Researcher: This site mixes exposed leucines with charged and polar groups, mostly on loops, so a binder must cover greasy patches without stranding a charge. The target is a DUF4412 domain-containing protein from Bacteroidaceae.

Target sequence: MRMKKRYLLGFLTACLWSTGMLSAQTAVSDTLKFVFKLHGQTRRYQVVFCQQGENIQMNWGIERNLHWQSGSYTMTPEALKNGKQLCFLQPEDGNHLTLSSLETAYVLPQSALQQLKEKGSMEFNRTVYDRVADESEKNAGRPLLHVVDRHEGGEMWIWDNPSLPVVWRMKNNPLEINWQVEVK

Starting minibinder, 65 residues: GEEKRRRDERTVRKYLLLLLSKLRQMAPEDQAAIIQEYVEHPGEAGLTEREARMLAATLRKALAE

The predicted pose of the binder on its target:
């Protein structure tokens, strides 16, 4: 009876999200709502970043087809320091991946953030982004760094938070994968 | 000309970003098989033959890193 398996998976997922008491991992962010515009549809993922040993695990969840779906992408210390691109894999229910040392999930690596702050530009996602210091960088207590892809015109807004520089907004991405984080 | 080459490069970058994460999760023999499929059937992926060869070369180089 496969119905039991689905309920068990949902139960285990709920336990993981409620397990601040189990010490397997520790949340290092609030629950963030990533609002994606995909193929004319809006999808709202709940995302929590957790410390898992020396790794940071991005846990995602969404209710679809009357069921809670969830998974994770785990980022290594090397990726968090020197990663070269975002992972753009579409989330699949039950999928738990450890990303390569070259990839991060929705956060900017430290080396890219440092380059951006020191030079006003950074190499990332196999292109060059230039910082545009405009009014869009003000976000009610969350200083953002607004960058524009020099060659393709795609845009990102990076939360200027050295411990977790979330890509808060993606707009006009040539891959047509765009999002914005909602607060409250 | 030059504009067509730049368009090819943008298309290749797009596919590269989409595929590298998935390919890095696979064994080398499976990576090679998928890359060869793009070379042999570029139209099924919406690629020209030139774009597919450029993509294959770039993927092989990136996966060797």
């Amino acid at each position: 009876m496969r119905m039991k398996k689905r309920y068990l998976l949902g139960f285990l997922t709920a336990c993981l999200w409620s397990t601040g008491m189990l010490s397997a991992q520790t949340a290092v962010s609030d629950t963030l709502k990533f609002v994606f515009k995909l193929h004319g549809q809006t999808r709202r993922y709940q995302v929590v970043f957790c410390q898992q040993g020396e790794n940071i695990q991005m846990n995602w969840g969404i209710e679809r087809n009357l069921h809670w779906q969830s998974g994770s992408y785990t980022m290594t210390p090397e990726a968090l320091k020197n990663g070269k691109q975002l992972c753009f894999l579409q989330p699949e229910d039950g999928n738990h991946l450890t990303l390569s040392s070259l990839e991060t999930a929705y956060v900017l690596p430290q080396s890219a953030l440092q380059q951006l702050k020191e030079k006003g530009s950074m190499e990332f996602n196999r292109t060059v982004y230039d910082r545009v210091a405009d009014e869009s960088e003000k976000n009610a207590g969350r200083p953002l760094l607004h960058v524009v892809d020099r060659h393709e015109g795609g845009e990102m807004w990076i939360w200027d938070n050295p411990s977790l520089p979330v890509v808060w907004r993606m707009k006009n991405n040539p891959l047509e994968i765009n999002w914005q984080v909602e607060v409250k | 000309g030059e504009e067509k080459r730049r368009r090819d490069e943008r298309t290749v970058r797009k596919y590269l970003l989409l595929l590298l994460s998935k390919l890095r999760q696979m064994a080398p023999e499976d990576q090679a098989a998928i890359i060869q499929e793009y070379v042999e059937h570029p139209g099924e992926a919406g690629l020209t033959e030139r774009e597919a060869r450029m993509l294959a070369a770039t993927l092989r180089k990136a996966l060797a890193e």

Modeller: All structures and outcomes here are computed, and none is confirmed by experiment.

Researcher: What does p.Lys22Leu do, in the binder's first helix?

Modeller: Computed binding goes down sharply. Lys22 only grazes target Leu89, and leucine might seem a natural partner, yet the design has no reliable placement. That marginal contact doesn't explain the loss. The start remains the incumbent, the best design so far, on which each new one is built and judged.

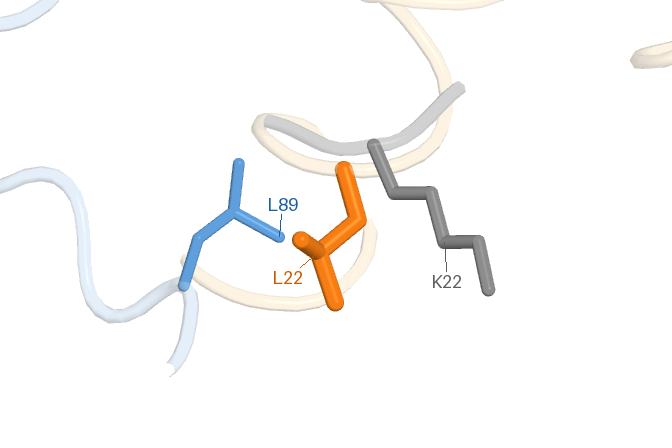
p.Lys22Leu, overlaid on the earlier pose beside target Leu89, with the old side chain gray, the new orange and target residues blue. Dashes in these pictures mark polar contacts in a single prediction; only those that persist from model to model count as bonds in the text.

Researcher: And p.Ala32Ser, in the second helix?

Modeller: It is predicted to be beneficial and is carried forward. Neither residue steadily touches the target, so the effect is presumably indirect. Elsewhere, binder Arg13 gains a salt bridge to target Glu152, while binder Leu17 stops resting against target Arg126.

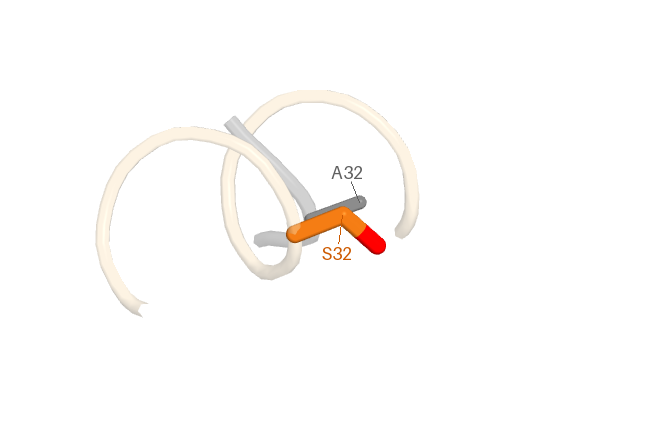
p.Ala32Ser, with no target residue close enough to draw.

Researcher: How about p.Ala62Arg, in the third helix?

Modeller: The modelled interaction gets much weaker. Ala62 just brushes target Arg126, and with arginine no convincing complex emerges. A bulky positive group beside another may cause crowding or repulsion.

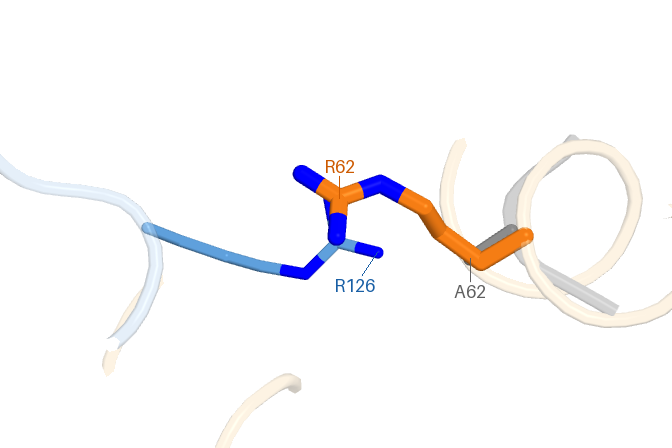
p.Ala62Arg on the earlier pose, beside target Arg126.

Researcher: What follows from p.Lys14Leu, in the first helix?

Modeller: Computed binding goes down. Lys14 lies against target Leu175, and leucine adds target Pro174, while binder Leu17 regains target Arg126. However, binder Arg24 loses its salt bridge to target Glu103, which may outweigh both the extra packing and its separation from the like-charged Arg126.

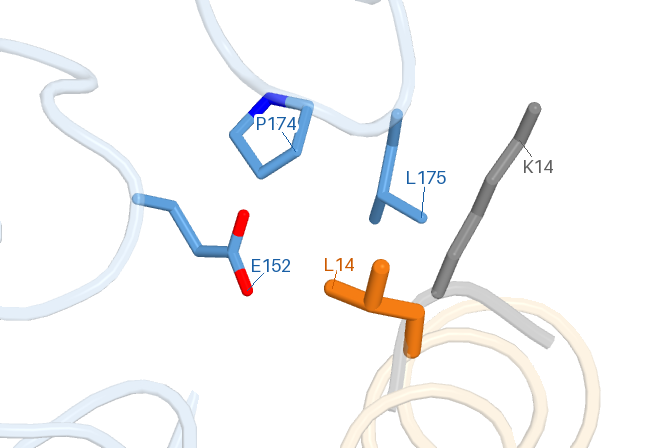
p.Lys14Leu with target Glu152, Pro174 and Leu175.

Researcher: And p.Leu17Glu, a turn further along?

Modeller: This is predicted to be strongly deleterious. Leu17 nestles among target Gln85, Phe88, Asn125 and Leu175, whereas the glutamate design cannot be placed with confidence. Burying a carboxylate there probably costs too much hydration.

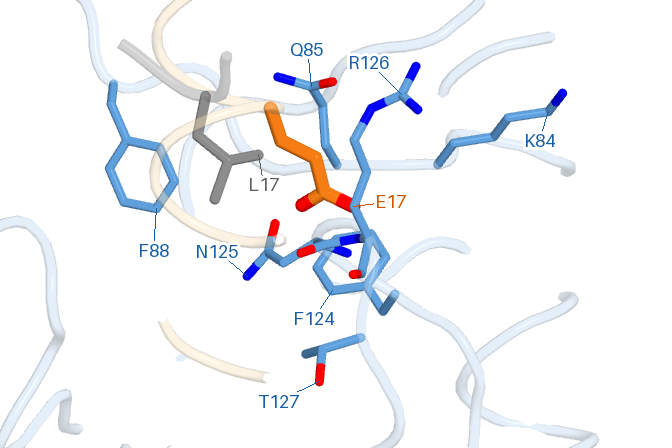
p.Leu17Glu on the earlier pose, near target Gln85, Phe88, Asn125 and Arg126.

Researcher: What about p.Ser21Phe, on the same face?

Modeller: The modelled interaction becomes far weaker. Ser21 touches target Leu89 and hydrogen-bonds to target Glu103. Phenylalanine lacks the hydroxyl and is probably too large, and no dependable binding arrangement remains.

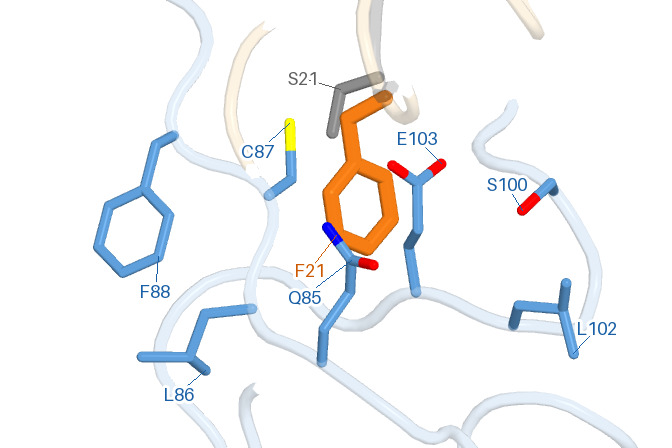
p.Ser21Phe on the earlier pose, near target Phe88, Ser100 and Glu103.

Researcher: How does p.Leu16Ala fare, also in the first helix?

Modeller: Computed binding goes up substantially, making this the incumbent. Leu16 presses against target Arg126, which alanine hardly reaches. Binder Leu17 now packs against that arginine and gains a backbone hydrogen bond with target Gln85. Binder Arg24 meets target Ser100 and no longer sits near Arg126's positive charge. The smaller side chain plausibly lets its neighbours settle better.

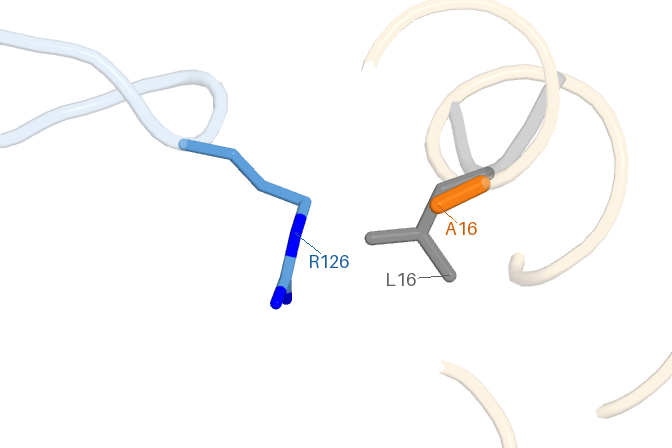
p.Leu16Ala beside target Arg126.

Researcher: What of p.Lys4Glu+p.Lys22Pro+p.Ala27Ser, in the first helix and following loop?

Modeller: The modelled interaction gets stronger, and all three join the incumbent. Pro22 rests on target Leu89, as Lys22 does by this stage, while binder Ser21 loses that contact. Positions 4 and 27 have no lasting target partner before or after. The contacts don't explain the gain, and no single mutation can take credit.

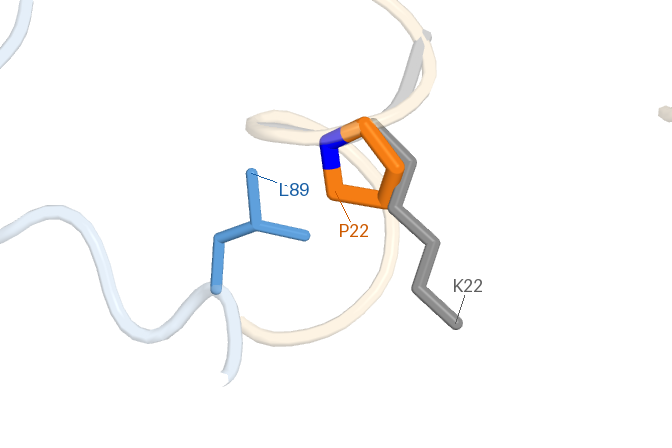
p.Lys22Pro beside target Leu89.

Researcher: And p.Ser21Arg, beside that proline?

Modeller: Computed binding drops steeply. Serine's hydrogen bond to target Glu103 gives way to a complex with no trustworthy geometry. Arginine could in principle pair with glutamate, so size is the likelier obstacle, as with phenylalanine.

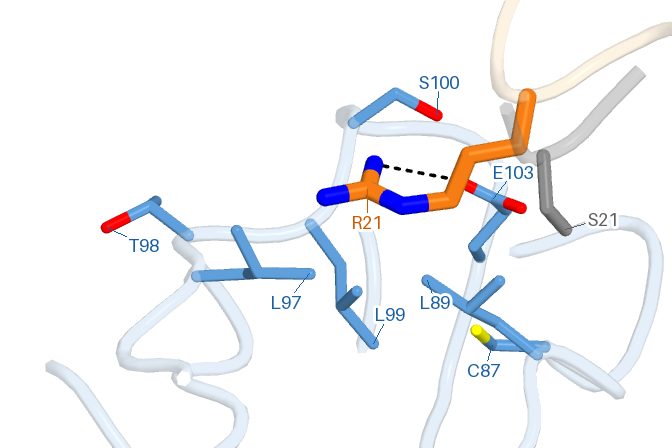
p.Ser21Arg with target Leu89, Leu99, Ser100 and Glu103.

Researcher: What does p.Pro22Ile+p.Ile34Thr+p.Ala57Glu do, with one mutation per helix?

Modeller: The combination is predicted to be deleterious. Ile22 keeps proline's contact with target Leu89, and binder Ser21 regains its own. Positions 34 and 57 stay off the interface. The contacts leave the decline unexplained, and the three effects can't be separated.

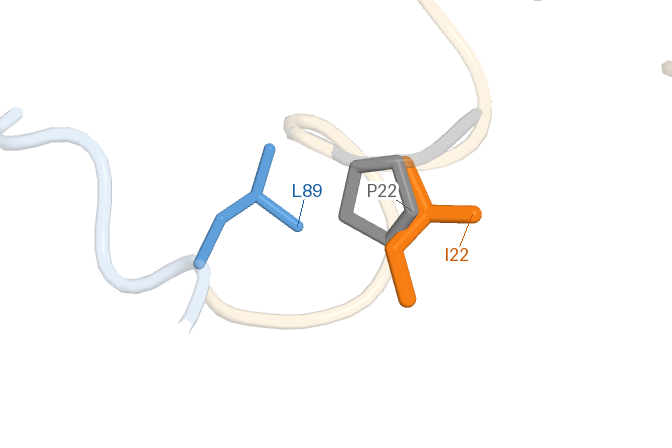
p.Pro22Ile beside target Leu89.

Researcher: How about p.Gln25Ala, at the end of the first helix?

Modeller: The modelled interaction weakens greatly. Gln25 hydrogen-bonds to the backbone of target Thr98, while alanine holds on to nothing. Binder Ser21 recovers its contact with target Leu89, apparently too little to replace that polar anchor.

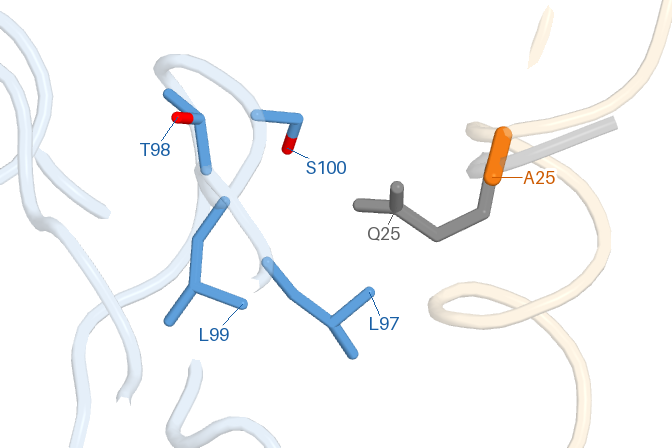
p.Gln25Ala with target Leu97, Thr98, Leu99 and Ser100.

Researcher: And p.Gln25Arg?

Modeller: Computed binding goes far down. Arginine lies against target Leu97 instead of bonding to the Thr98 backbone. Binder Pro22 also loses target Leu89, and binder Arg24 its salt bridge to target Glu103. The longer side chain seems to unsettle this end of the interface.

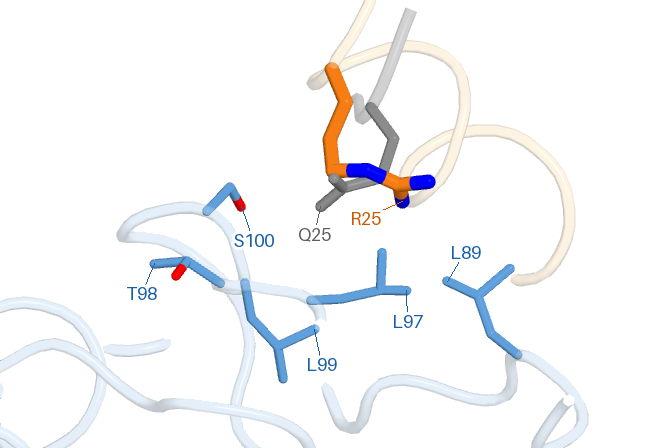
p.Gln25Arg with target Leu89, Leu97 and Thr98.

Researcher: What about p.Gly1Ser+p.Gln25Arg+p.Thr58Ala, which also alters the N-terminus and third helix?

Modeller: Together they are predicted to be highly deleterious. Arg25 merely skims target Leu89 and Thr98, without glutamine's hydrogen bond, and binder Arg24 again loses its salt bridge. Position 1 stays out of contact, either residue at 58 grazes target Arg126, and binder Ala16 gains packing there. Arg25 is the likely cause, given its effect alone.

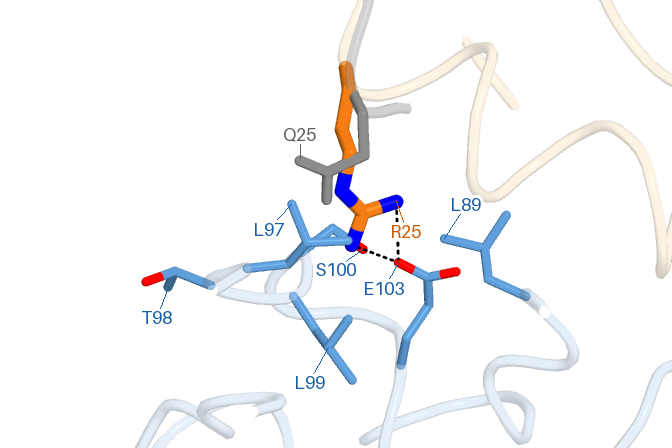
p.Gln25Arg with target Leu89, Thr98 and Glu103.

Researcher: How does p.Leu17Phe do, midway along the first helix?

Modeller: The modelled interaction is much weaker. Leucine fits among target Gln85, Asn125, Arg126 and Leu175, but phenylalanine yields no credible docking. Taken with the glutamate design, this suggests that both shape and nonpolar character matter.

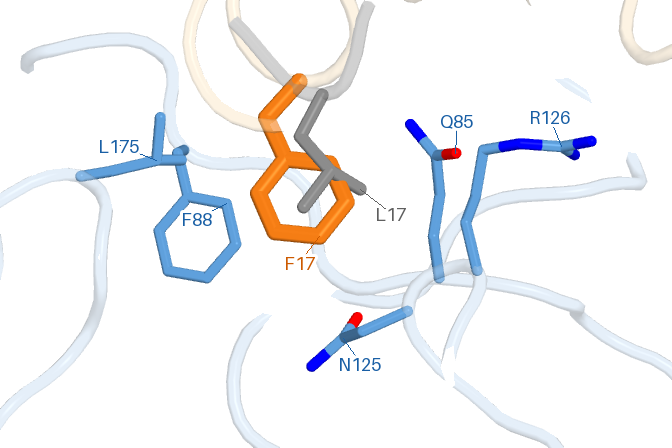
p.Leu17Phe on the earlier pose, among target Gln85, Phe88, Asn125, Arg126 and Leu175.

Researcher: And p.Arg6Glu+p.Ser32Ala+p.Lys61Glu, spread across the three helices?

Modeller: That is predicted to be neutral, so the incumbent stays. None of these positions steadily contacts the target, before or after. Ser32 may be dispensable by now, or the charge reversals may offset its removal.

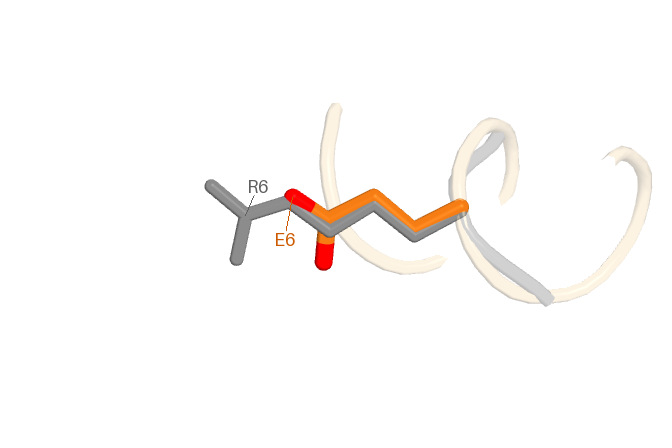
p.Arg6Glu, with the old binder laid onto the new pose and no target residue near enough to draw.

Researcher: What happens with p.Ser21Glu, in the first helix?

Modeller: Computed binding falls heavily. Serine's hydroxyl bonds to target Glu103, whereas glutamate leaves the binder without a reliable position. Charge repulsion may contribute, but aromatic, positive and negative replacements all fare badly, which points to limited room.

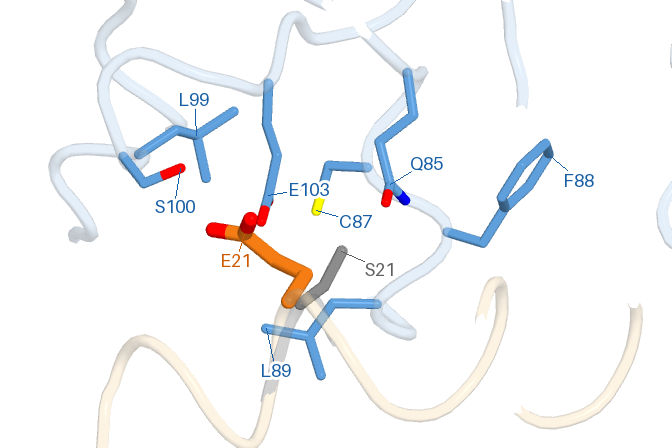
p.Ser21Glu on the earlier pose, near target Gln85, Leu89, Ser100 and Glu103.

Researcher: Which design ranks best overall?

Modeller: The one carrying p.Lys4Glu+p.Leu16Ala+p.Lys22Pro+p.Ala27Ser+p.Ala32Ser. Its computed binding is far above the start's, and its interface is predicted with confidence.

Its sequence: GEEERRRDERTVRKYALLLLSPLRQMSPEDQSAIIQEYVEHPGEAGLTEREARMLAATLRKALAE

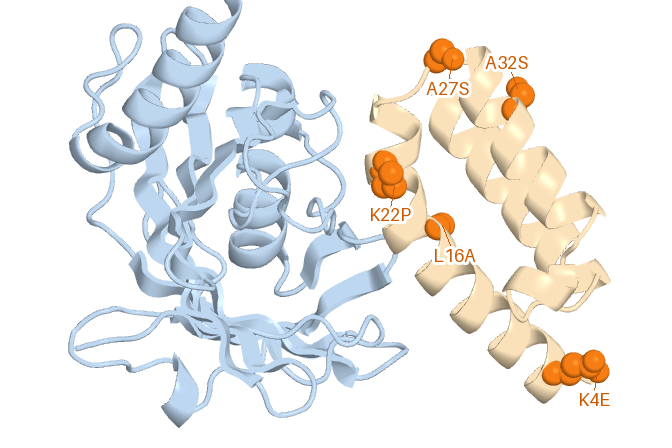
The whole final complex, target pale blue and binder pale orange, with side chains that differ from the start as orange spheres.

Researcher: So what does this target want from a binder?

Modeller: The predictions favor one helix with a nonpolar middle and polar anchors on either side. In the middle, binder Leu17 sits among target Gln85, Asn125, Arg126 and Leu175, while binder Lys14 and Leu18 also cover Leu175. On one side, binder Arg10 lies against target Glu152, and binder Arg13 pairs with target Asp149 and Glu152 and bonds to the backbone of Asn125 and Arg126, though neither arginine is varied here.

On the other side, the predictions favor a small hydroxyl at binder position 21 for target Glu103, and glutamine at 25 for the target's Thr98 backbone. Binder Arg24 also pairs with Glu103, and binder Pro22 meets target Leu89. Near target Arg126, they favor alanine at binder positions 16 and 62. They disfavor an acid or aromatic ring at 17, larger residues at 21, leucine at 14 or 22, and replacements at 25 that give up the backbone hydrogen bond.